# Side-chain changes in a minibinder against a Nocardia PEGA domain-containing protein

The target was a PEGA domain-containing protein from Nocardia.

Target sequence, possibly a single domain of the protein: MSQITISRRPGGYTDRLRKYHVFVDGAEVGQVGAGHSVTTEVDAGRHEVQLTIDWATSPTVTLDLDPAQTGQLYCEPAANPLTALYYSLFARQRYITLRIT

Starting minibinder: SILARLYDAYRRIRDMFKRRLARARREAGGSPEDEAAIAELERMIEMAKENMVVLRELIRAKRQGNDALIRSYASEEQMEEMERSLMALLNN

Backbone model:
């Protein structure tokens, strides 16, 4: 019995009115908007987390959780108003930054 | 300048997607696949327009000597790579 929490940077222009779909082990567990968090319960052990928006994604991040541990992740757009199209065309899997905090 | 070249690259990409969008709308049969392809093209066109707005502001900033503002978005090396990638896409 462990948890994963994904928190998203407040503010910023990129995707400000949109939510990122949150996937844990290939299953959608919620959607996270700017300045909000999503928490889900998971078994202890290894888990993979990825976020998506339309056809773009974050990298897949792996967590290895102890019992009763909460894994903390932080996300924000990697793209900015100049680079959004570039990321969408050439680096879709890096469009969203996702990291362990 | 790299800003002017990058603006021209984004403009050409936008126009390419507009042509593809017009074709996709003419050929659409109403399937979910057709609608998804149209939505993707519309999104790409909107992103190109937004990027071009920013580039106009950065070209203005360059004329005013505000290199710090330009660097806040991307390094010159990053902009060169972006331009090369966009132009390669146009030439395929």
């Amino acid at each position: 019995m462990s948890q994963i929490t994904i928190s998203r940077r407040p503010g910023g222009y990129t995707d400000r009115l949109r939510k990122y779909h949150v996937f844990v082990d290939g299953a959608e567990v919620g959607q996270v908007g700017a300045g909000h968090s999503v928490t889900t319960e998971v078994d202890a052990g290894r888990h993979e987390v990825q976020l998506t928006i339309d056809w773009a994604t974050s990298p897949t991040v792996t967590l290895d959780l102890d019992p009763a541990q909460t894994g903390q992740l932080y996300c924000e757009p990697a793209a900015n108003p100049l680079t959004a199209l570039y990321y969408s065309l050439f680096a879709r899997q890096r469009y969203i930054t996702l990291r362990i905090t | 300048s790299i800003l002017a070249r990058l603006y021209d690259a984004y403009r050409r990409i936008r126009d390419m997607f507009k042509r593809r969008l017009a074709r996709a709308r003419r050929e659409a049969g109403g399937s979910p696949e057709d609608e998804a392809a149209i939505a993707e093209l519309e999104r790409m066109i909107e992103m190109a327009k937004e990027n071009m707005v920013v580039l106009r502001e950065l070209i203005r900033a360059k004329r005013q000597g505000n290199d710090a503002l330009i660097r806040s978005y991307a390094s010159e090396e990053q902009m060169e790579e972006m331009e090369r990638s966009l132009m390669a896409l146009l030439n395929n």

Every structure and binding effect described here was predicted by computation, and none was measured.

## E40→K

We began with the E40→K variant, in the binder's second helix. The predicted verdict: an improved binder.

E40 had rested against the target's W55 and formed a salt bridge with its R92. Lysine stayed against W55 but gave up the bridge. Elsewhere, binder S85 reached target Y86, and binder M47 left target S88. Trading a salt bridge for a positive charge near an arginine would ordinarily look costly, so these contacts did not readily explain the gain. K40 was carried forward.

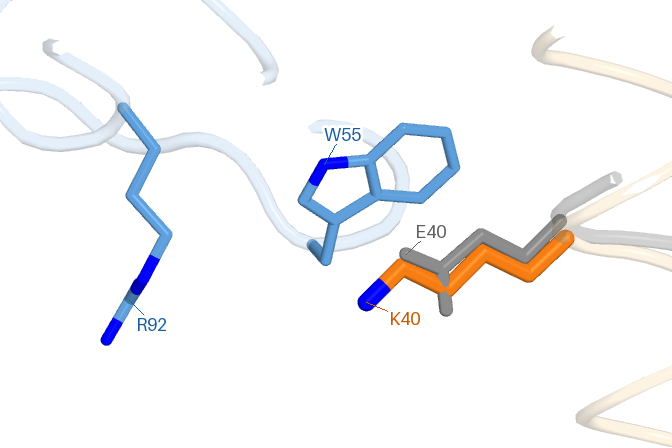
E40→K beside target W55 and R92, with the old side chain in gray, the new one in orange and target residues in blue. In every panel, a dashed line is a polar contact in that particular model; the description keeps to bonds found in a majority of the models.

## K40→Y/Y73→H

When K40→Y/Y73→H was introduced into the best design so far, predicted binding weakened.

Tyrosine at 40 still lay against target W55. In the binder's third helix, histidine at 73 preserved the backbone hydrogen bond to target N80 and the contact with L82, but no longer reached P81. Binder M44 also lost W55, while M47 regained target S88. Either mutation could have been responsible, and neither was kept.

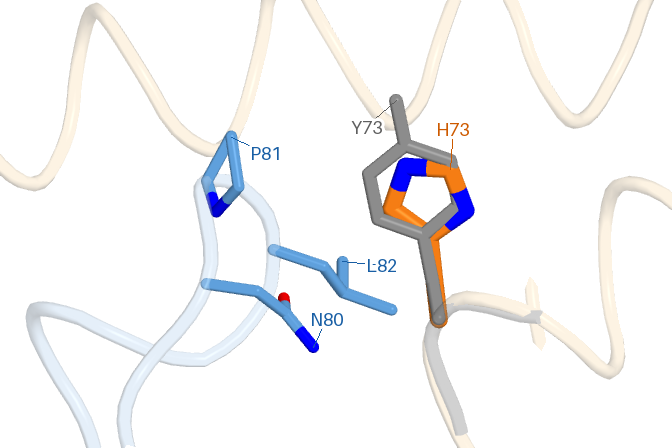
Y73→H with target N80, P81 and L82.

## N51→L

N51→L, in the second helix, was worth a look because it impaired modelled binding.

Asparagine had sat against L82 in a target loop, and leucine reached both L82 and L85. A hydrophobic side chain beside two leucines might sound like a good match. However, binder Y10 lost its hydrogen bond to the L82 backbone, and binder V54 came away from target P81 and L82. The bulkier leucine may have kept its neighbours from settling against the loop. N51 stayed.

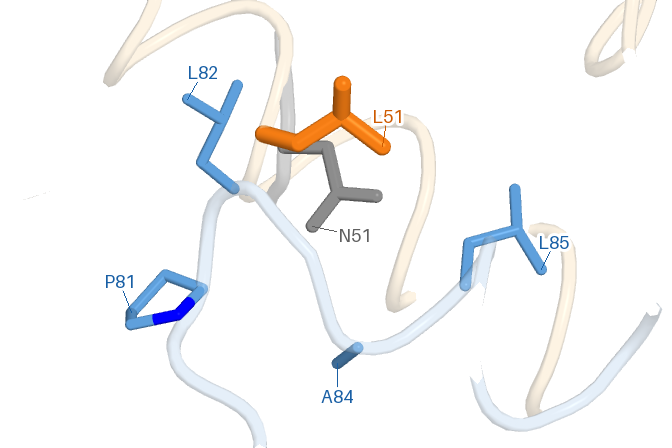
N51→L with target P81, L82, A84 and L85.

## N51→G

Next came the N51→G variant. Its computed verdict: a better binder than the best design so far.

With no side chain, glycine only grazed target P81 and L82. Around it, binder M47 reached target S88, and binder E81 settled against target Y86 with a hydrogen bond. In exchange, binder M44, V54 and Y73 lost their respective contacts with target L85, L82 and P81. Taken with the leucine result, this suggested that the target loop needed room opposite position 51. G51 joined K40 in the design.

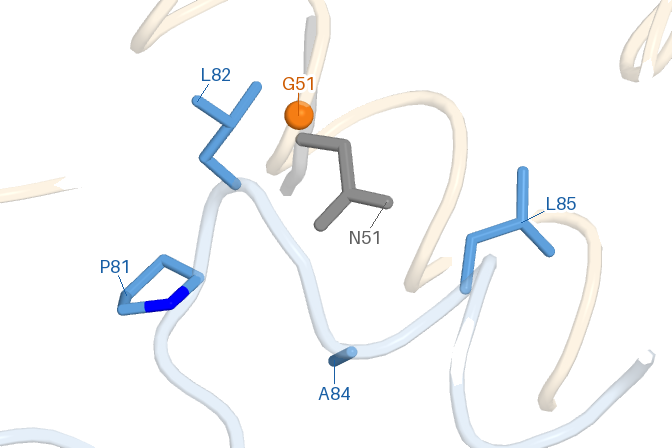
N51→G with target P81, L82, A84 and L85.

## G51→M/E81→W

With G51→M/E81→W in the best design so far, predicted binding became far weaker.

Methionine filled the space at 51, touching target P81, L82, A84 and L85. Tryptophan, in the binder's fourth helix, lay against target Y86 and hydrogen-bonded to it, as glutamate had. The neighbouring contacts lost with glycine returned, while binder M47 left target S88 and binder S85 left Y86. Crowding at 51 would fit the earlier variants, although a cost from tryptophan could not be excluded. Both mutations were dropped.

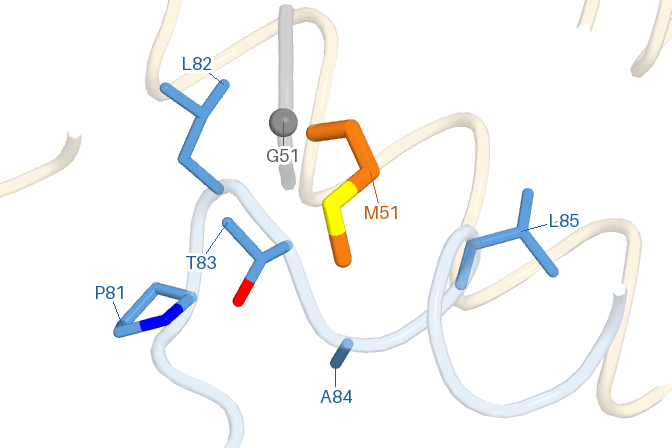
G51→M with target P81, L82, T83, A84 and L85.

## M47→D

M47→D deserved attention because it was predicted to impair binding.

From the middle of the second helix, methionine had covered target W55, A84, L85 and S88. Aspartate kept A84 and L85 and hydrogen-bonded to S88, but lost W55. New contacts elsewhere, including a hydrogen bond from binder E50 to target Y13, did not make up the difference. A carboxylate is costly to strip of water, and a short, charged side chain probably suited this largely hydrophobic patch poorly. M47 was retained.

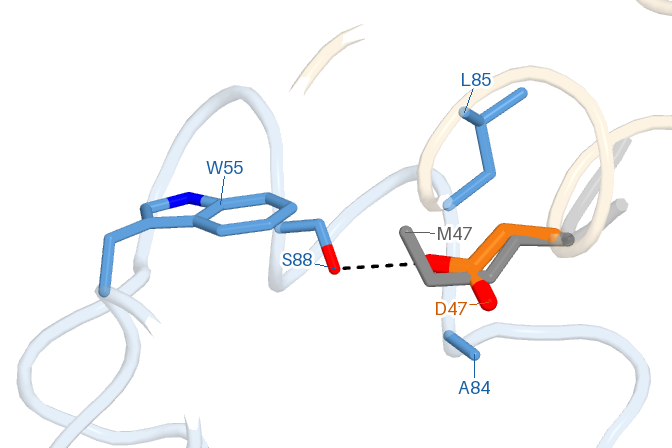
M47→D with target W55, A84, L85 and S88.

## S85→Y

For the S85→Y variant, the modelled verdict was an equivalent binder.

Serine in the binder's fourth helix already touched target Y86 and F90, and tyrosine touched the same pair. Offering a ring to these aromatic residues brought no new partner and no evident advantage, so serine stayed.

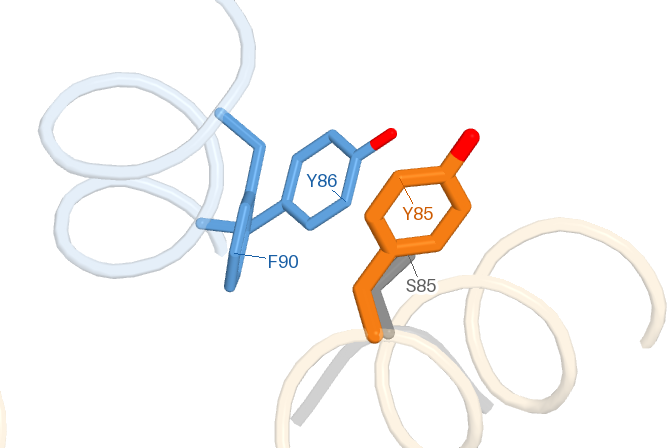
S85→Y with target Y86 and F90.

## F17→L/M47→D

When F17→L/M47→D went into the best design so far, computed binding weakened.

In the first helix, F17 had reached target L89, whereas the shorter leucine found no lasting contact. Aspartate at 47 again lost target W55 and hydrogen-bonded to S88. Among the surrounding shifts, binder R43 gained a hydrogen bond to target Y95, and binder E81 no longer rested on the ring of Y86. Since M47→D had been unfavorable alone, the effect of F17→L remained unclear. Neither was adopted.

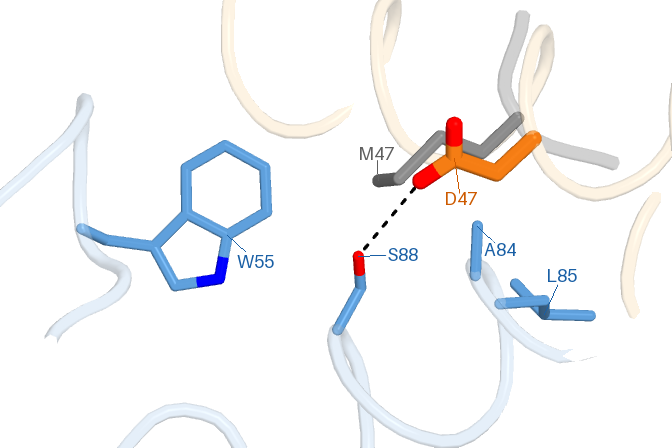
M47→D with target W55, A84, L85 and S88.

## L6→W

L6→W was instructive because it hardly moved predicted binding.

This first-helix leucine had only brushed target L82, and tryptophan made no persistent contact with the target. Nearby gains, such as binder I13 reaching target L85 and L89, came with losses, such as binder L86 leaving target F90. Position 6 seemed too peripheral for the extra bulk to help, and leucine remained.

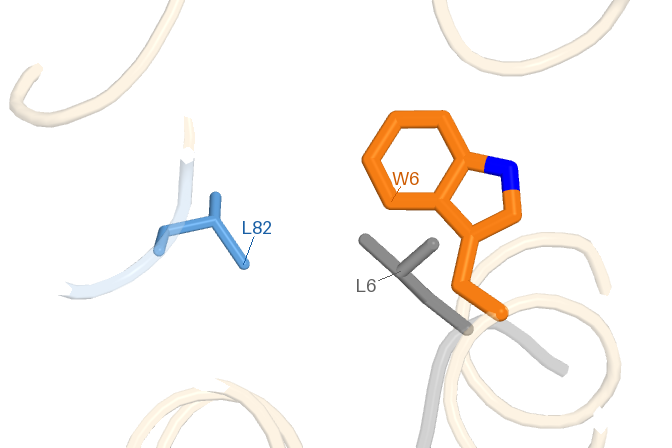
L6→W with target L82.

## A48→F/Y73→V

Then came the A48→F/Y73→V variant. The predicted verdict: a severely impaired binder.

In the second helix, alanine had scarcely reached target L85, while phenylalanine pressed against it. Valine at 73 retained the backbone hydrogen bond to target N80 and the contact with L82, but lost tyrosine's packing against N80. Binder M47, V54 and L86 also came away from target S88, P81 and F90, respectively. Such scattered losses suggested that the ring at 48 might have wedged the surfaces apart, but neither mutation was tested alone. Both were set aside.

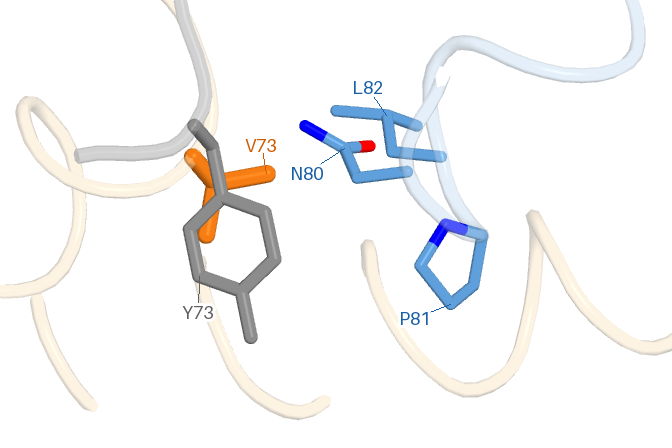
Y73→V with target N80, P81 and L82.

## A74→G

Introducing A74→G into the best design so far left modelled binding essentially unchanged.

This alanine sat in the loop between the binder's third and fourth helices, just skimming target L82 and T83. Glycine had no stable contact there, so the methyl group had apparently contributed little. The mutation was not carried forward.

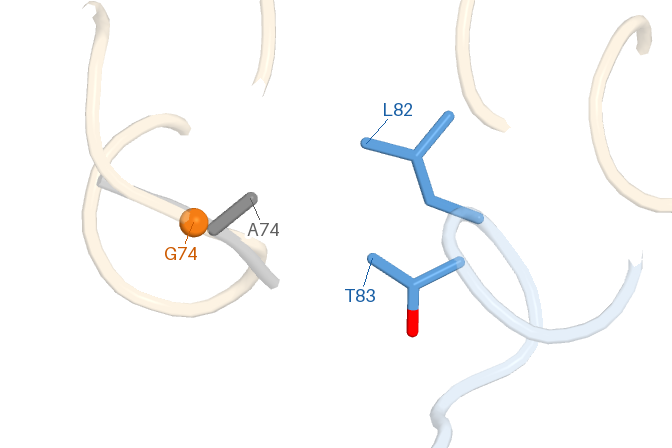
A74→G with target L82 and T83.

## E81→A

E81→A merited a look because it left predicted binding about where it was.

Alanine removed both the hydrogen bond and the packing between this fourth-helix position and target Y86. Hydrogen bonds at a protein surface compete with water, which may be why this one was dispensable. The result also argued against crediting it for the earlier gain from N51→G. E81 stayed.

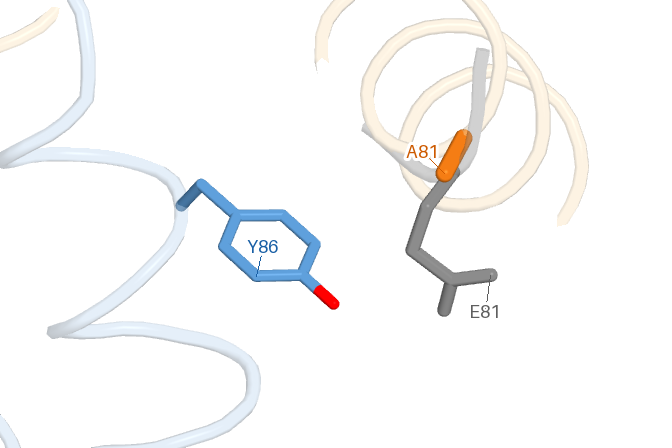
E81→A with target Y86.

## Y73→R

For the Y73→R variant, the computed verdict was a comparable binder.

Arginine gave up tyrosine's packing against target N80 and L82, yet preserved the backbone hydrogen bond to N80. An aromatic ring therefore did not appear essential at 73, which cautioned against blaming the histidine or valine for the paired variants in which they appeared. Tyrosine was kept.

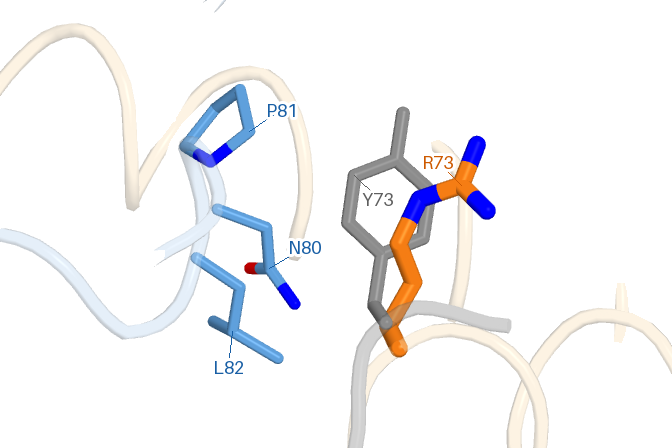
Y73→R with target N80, P81 and L82.

## K18→E/S85→P

When K18→E/S85→P was added to the best design so far, expected binding stayed much the same.

Position 18, in the first helix, had no lasting target contact with either charge. Proline at binder position 85 met target Y86 and F90, as serine had. Binder M47 lost target W55, and binder E81 lost its hold on Y86. Proline often disturbs a helix, but no net penalty showed for this pair. Neither mutation was retained.

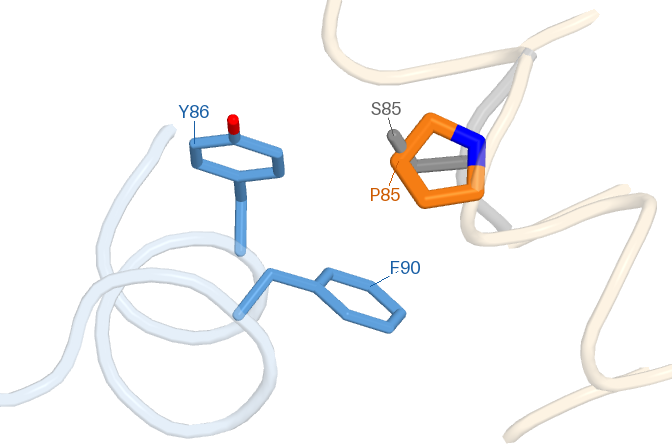
S85→P with target Y86 and F90.

## E50→K

E50→K was of interest because reversing this charge made little difference to predicted binding.

Both glutamate and lysine made only glancing contact with target P81 from the second helix. Neither had a charged partner on the target, which plausibly explained the indifference. E50 remained.

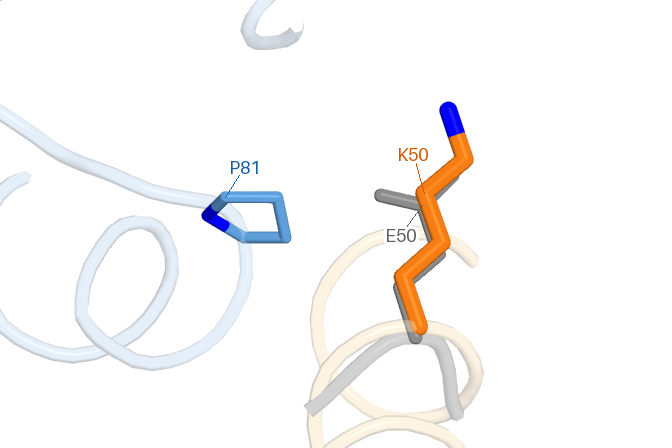
E50→K with target P81.

## M44→L/M47→F

Next was the M44→L/M47→F variant. The modelled verdict: an improved binder.

These positions lay about a turn apart on the second helix. Leucine at 44 preserved methionine's contacts with target W55 and L89. Phenylalanine at 47 kept target W55, A84, L85 and S88 and extended to Y95. Binder I13 and L86 also closed in on target L85. A rigid ring may have filled this hydrophobic, partly aromatic patch better than flexible methionine, though the gain could be credited only to the pair. Both were carried forward.

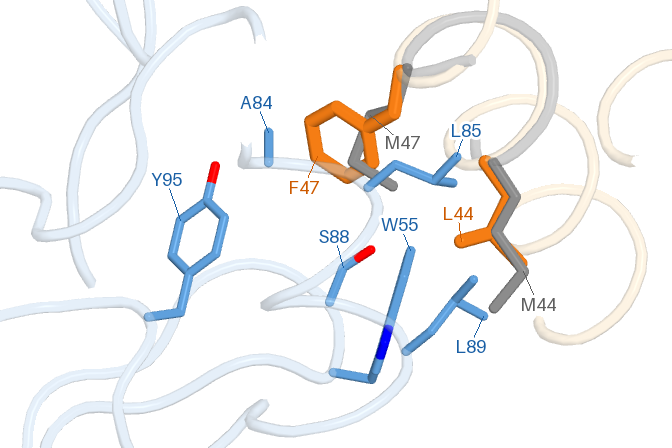
M44→L/M47→F with target W55, A84, L85, S88, L89 and Y95.

## K40→W

Once K40→W was placed in the best design so far, predicted binding fell sharply.

Lysine had touched only target W55, whereas tryptophan also reached S88 and R92. But binder R43 lost its salt bridge to target D15, and binder L44 lost W55. The large indole seemed to win its contacts at its neighbours' expense, a reading consistent with binder M44 losing W55 in the earlier variant with tyrosine at 40. Lysine stayed.

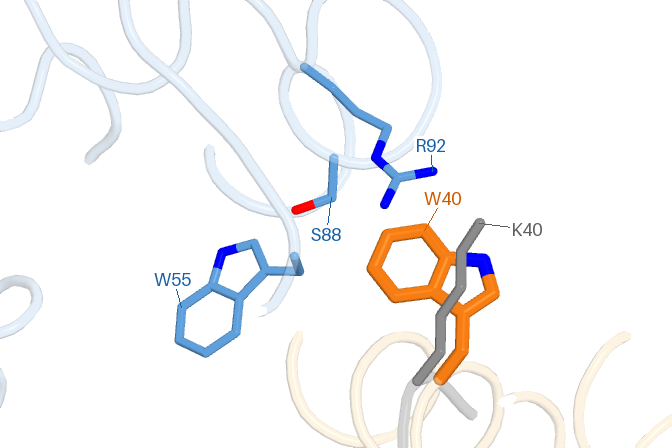
K40→W with target W55, S88 and R92.

## Y10→R/L44→Y

Y10→R/L44→Y was worth examining because it weakened computed binding.

In the first helix, arginine kept Y10's hydrogen bond to the backbone of target L82, but leaned on L82 instead of L85. Tyrosine at 44 retained target W55 and L89, added L85 and S88, and hydrogen-bonded to W55. Meanwhile, binder I13 left target L85 and binder V54 left target P81. Charge beside the target's leucines or excess bulk at 44 could each have contributed. Neither mutation was kept.

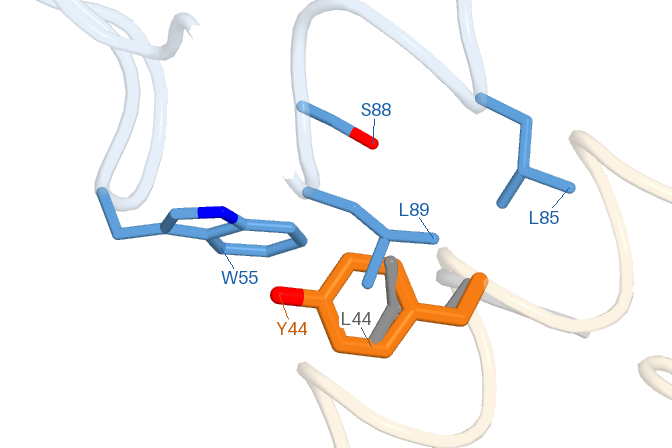
L44→Y with target W55, L85, S88 and L89.

## E40→K/M44→L/M47→F/N51→G

The best design overall combined E40→K/M44→L/M47→F/N51→G. It was predicted to bind far better than the starting design, and its interface was modelled with confidence.

Final sequence: SILARLYDAYRRIRDMFKRRLARARREAGGSPEDEAAIAKLERLIEFAKEGMVVLRELIRAKRQGNDALIRSYASEEQMEEMERSLMALLNN

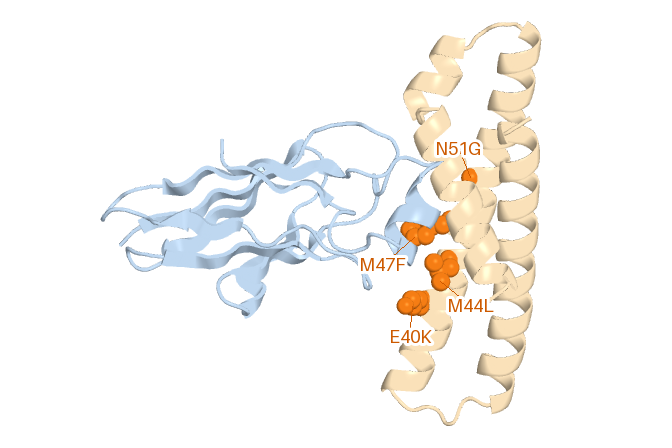
The whole final complex, with the target in pale blue, the binder in pale orange and the side chains that differ from the start as orange spheres.

Taken together, the predictions favored a hydrophobic binder face over the target's W55 and its loop and helix from P81 to F90. At the centre, binder L44 and F47 were favored as a pair, sharing W55 and together spanning target A84, L85, S88, L89 and Y95. Binder Y10, I13 and F17 covered target L85 and L89, while V54 and L55 met target P81 and L82. The binder's M82, L86 and L89 continued that nonpolar surface to target F90. Polar links ran from binder Y10 to the L82 backbone, from R43 to target D15, and through the backbone hydrogen bond between position 73 and target N80. Many of these supporting residues were never varied alone, so their importance was inferred from the structures.

The predictions also favored restraint in size: glycine at binder position 51, and lysine rather than glutamate or tryptophan at 40. They argued against leucine at 51 and aspartate at 47 and, less certainly because the mutations came in pairs, against methionine at 51 and large rings at 44 or 48. The single mutations tried at 6, 50, 73, 74, 81 and 85 made little difference. In these models, the target rewarded a close hydrophobic fit around binder positions 44 and 47, with room left at 40 and 51 on either side.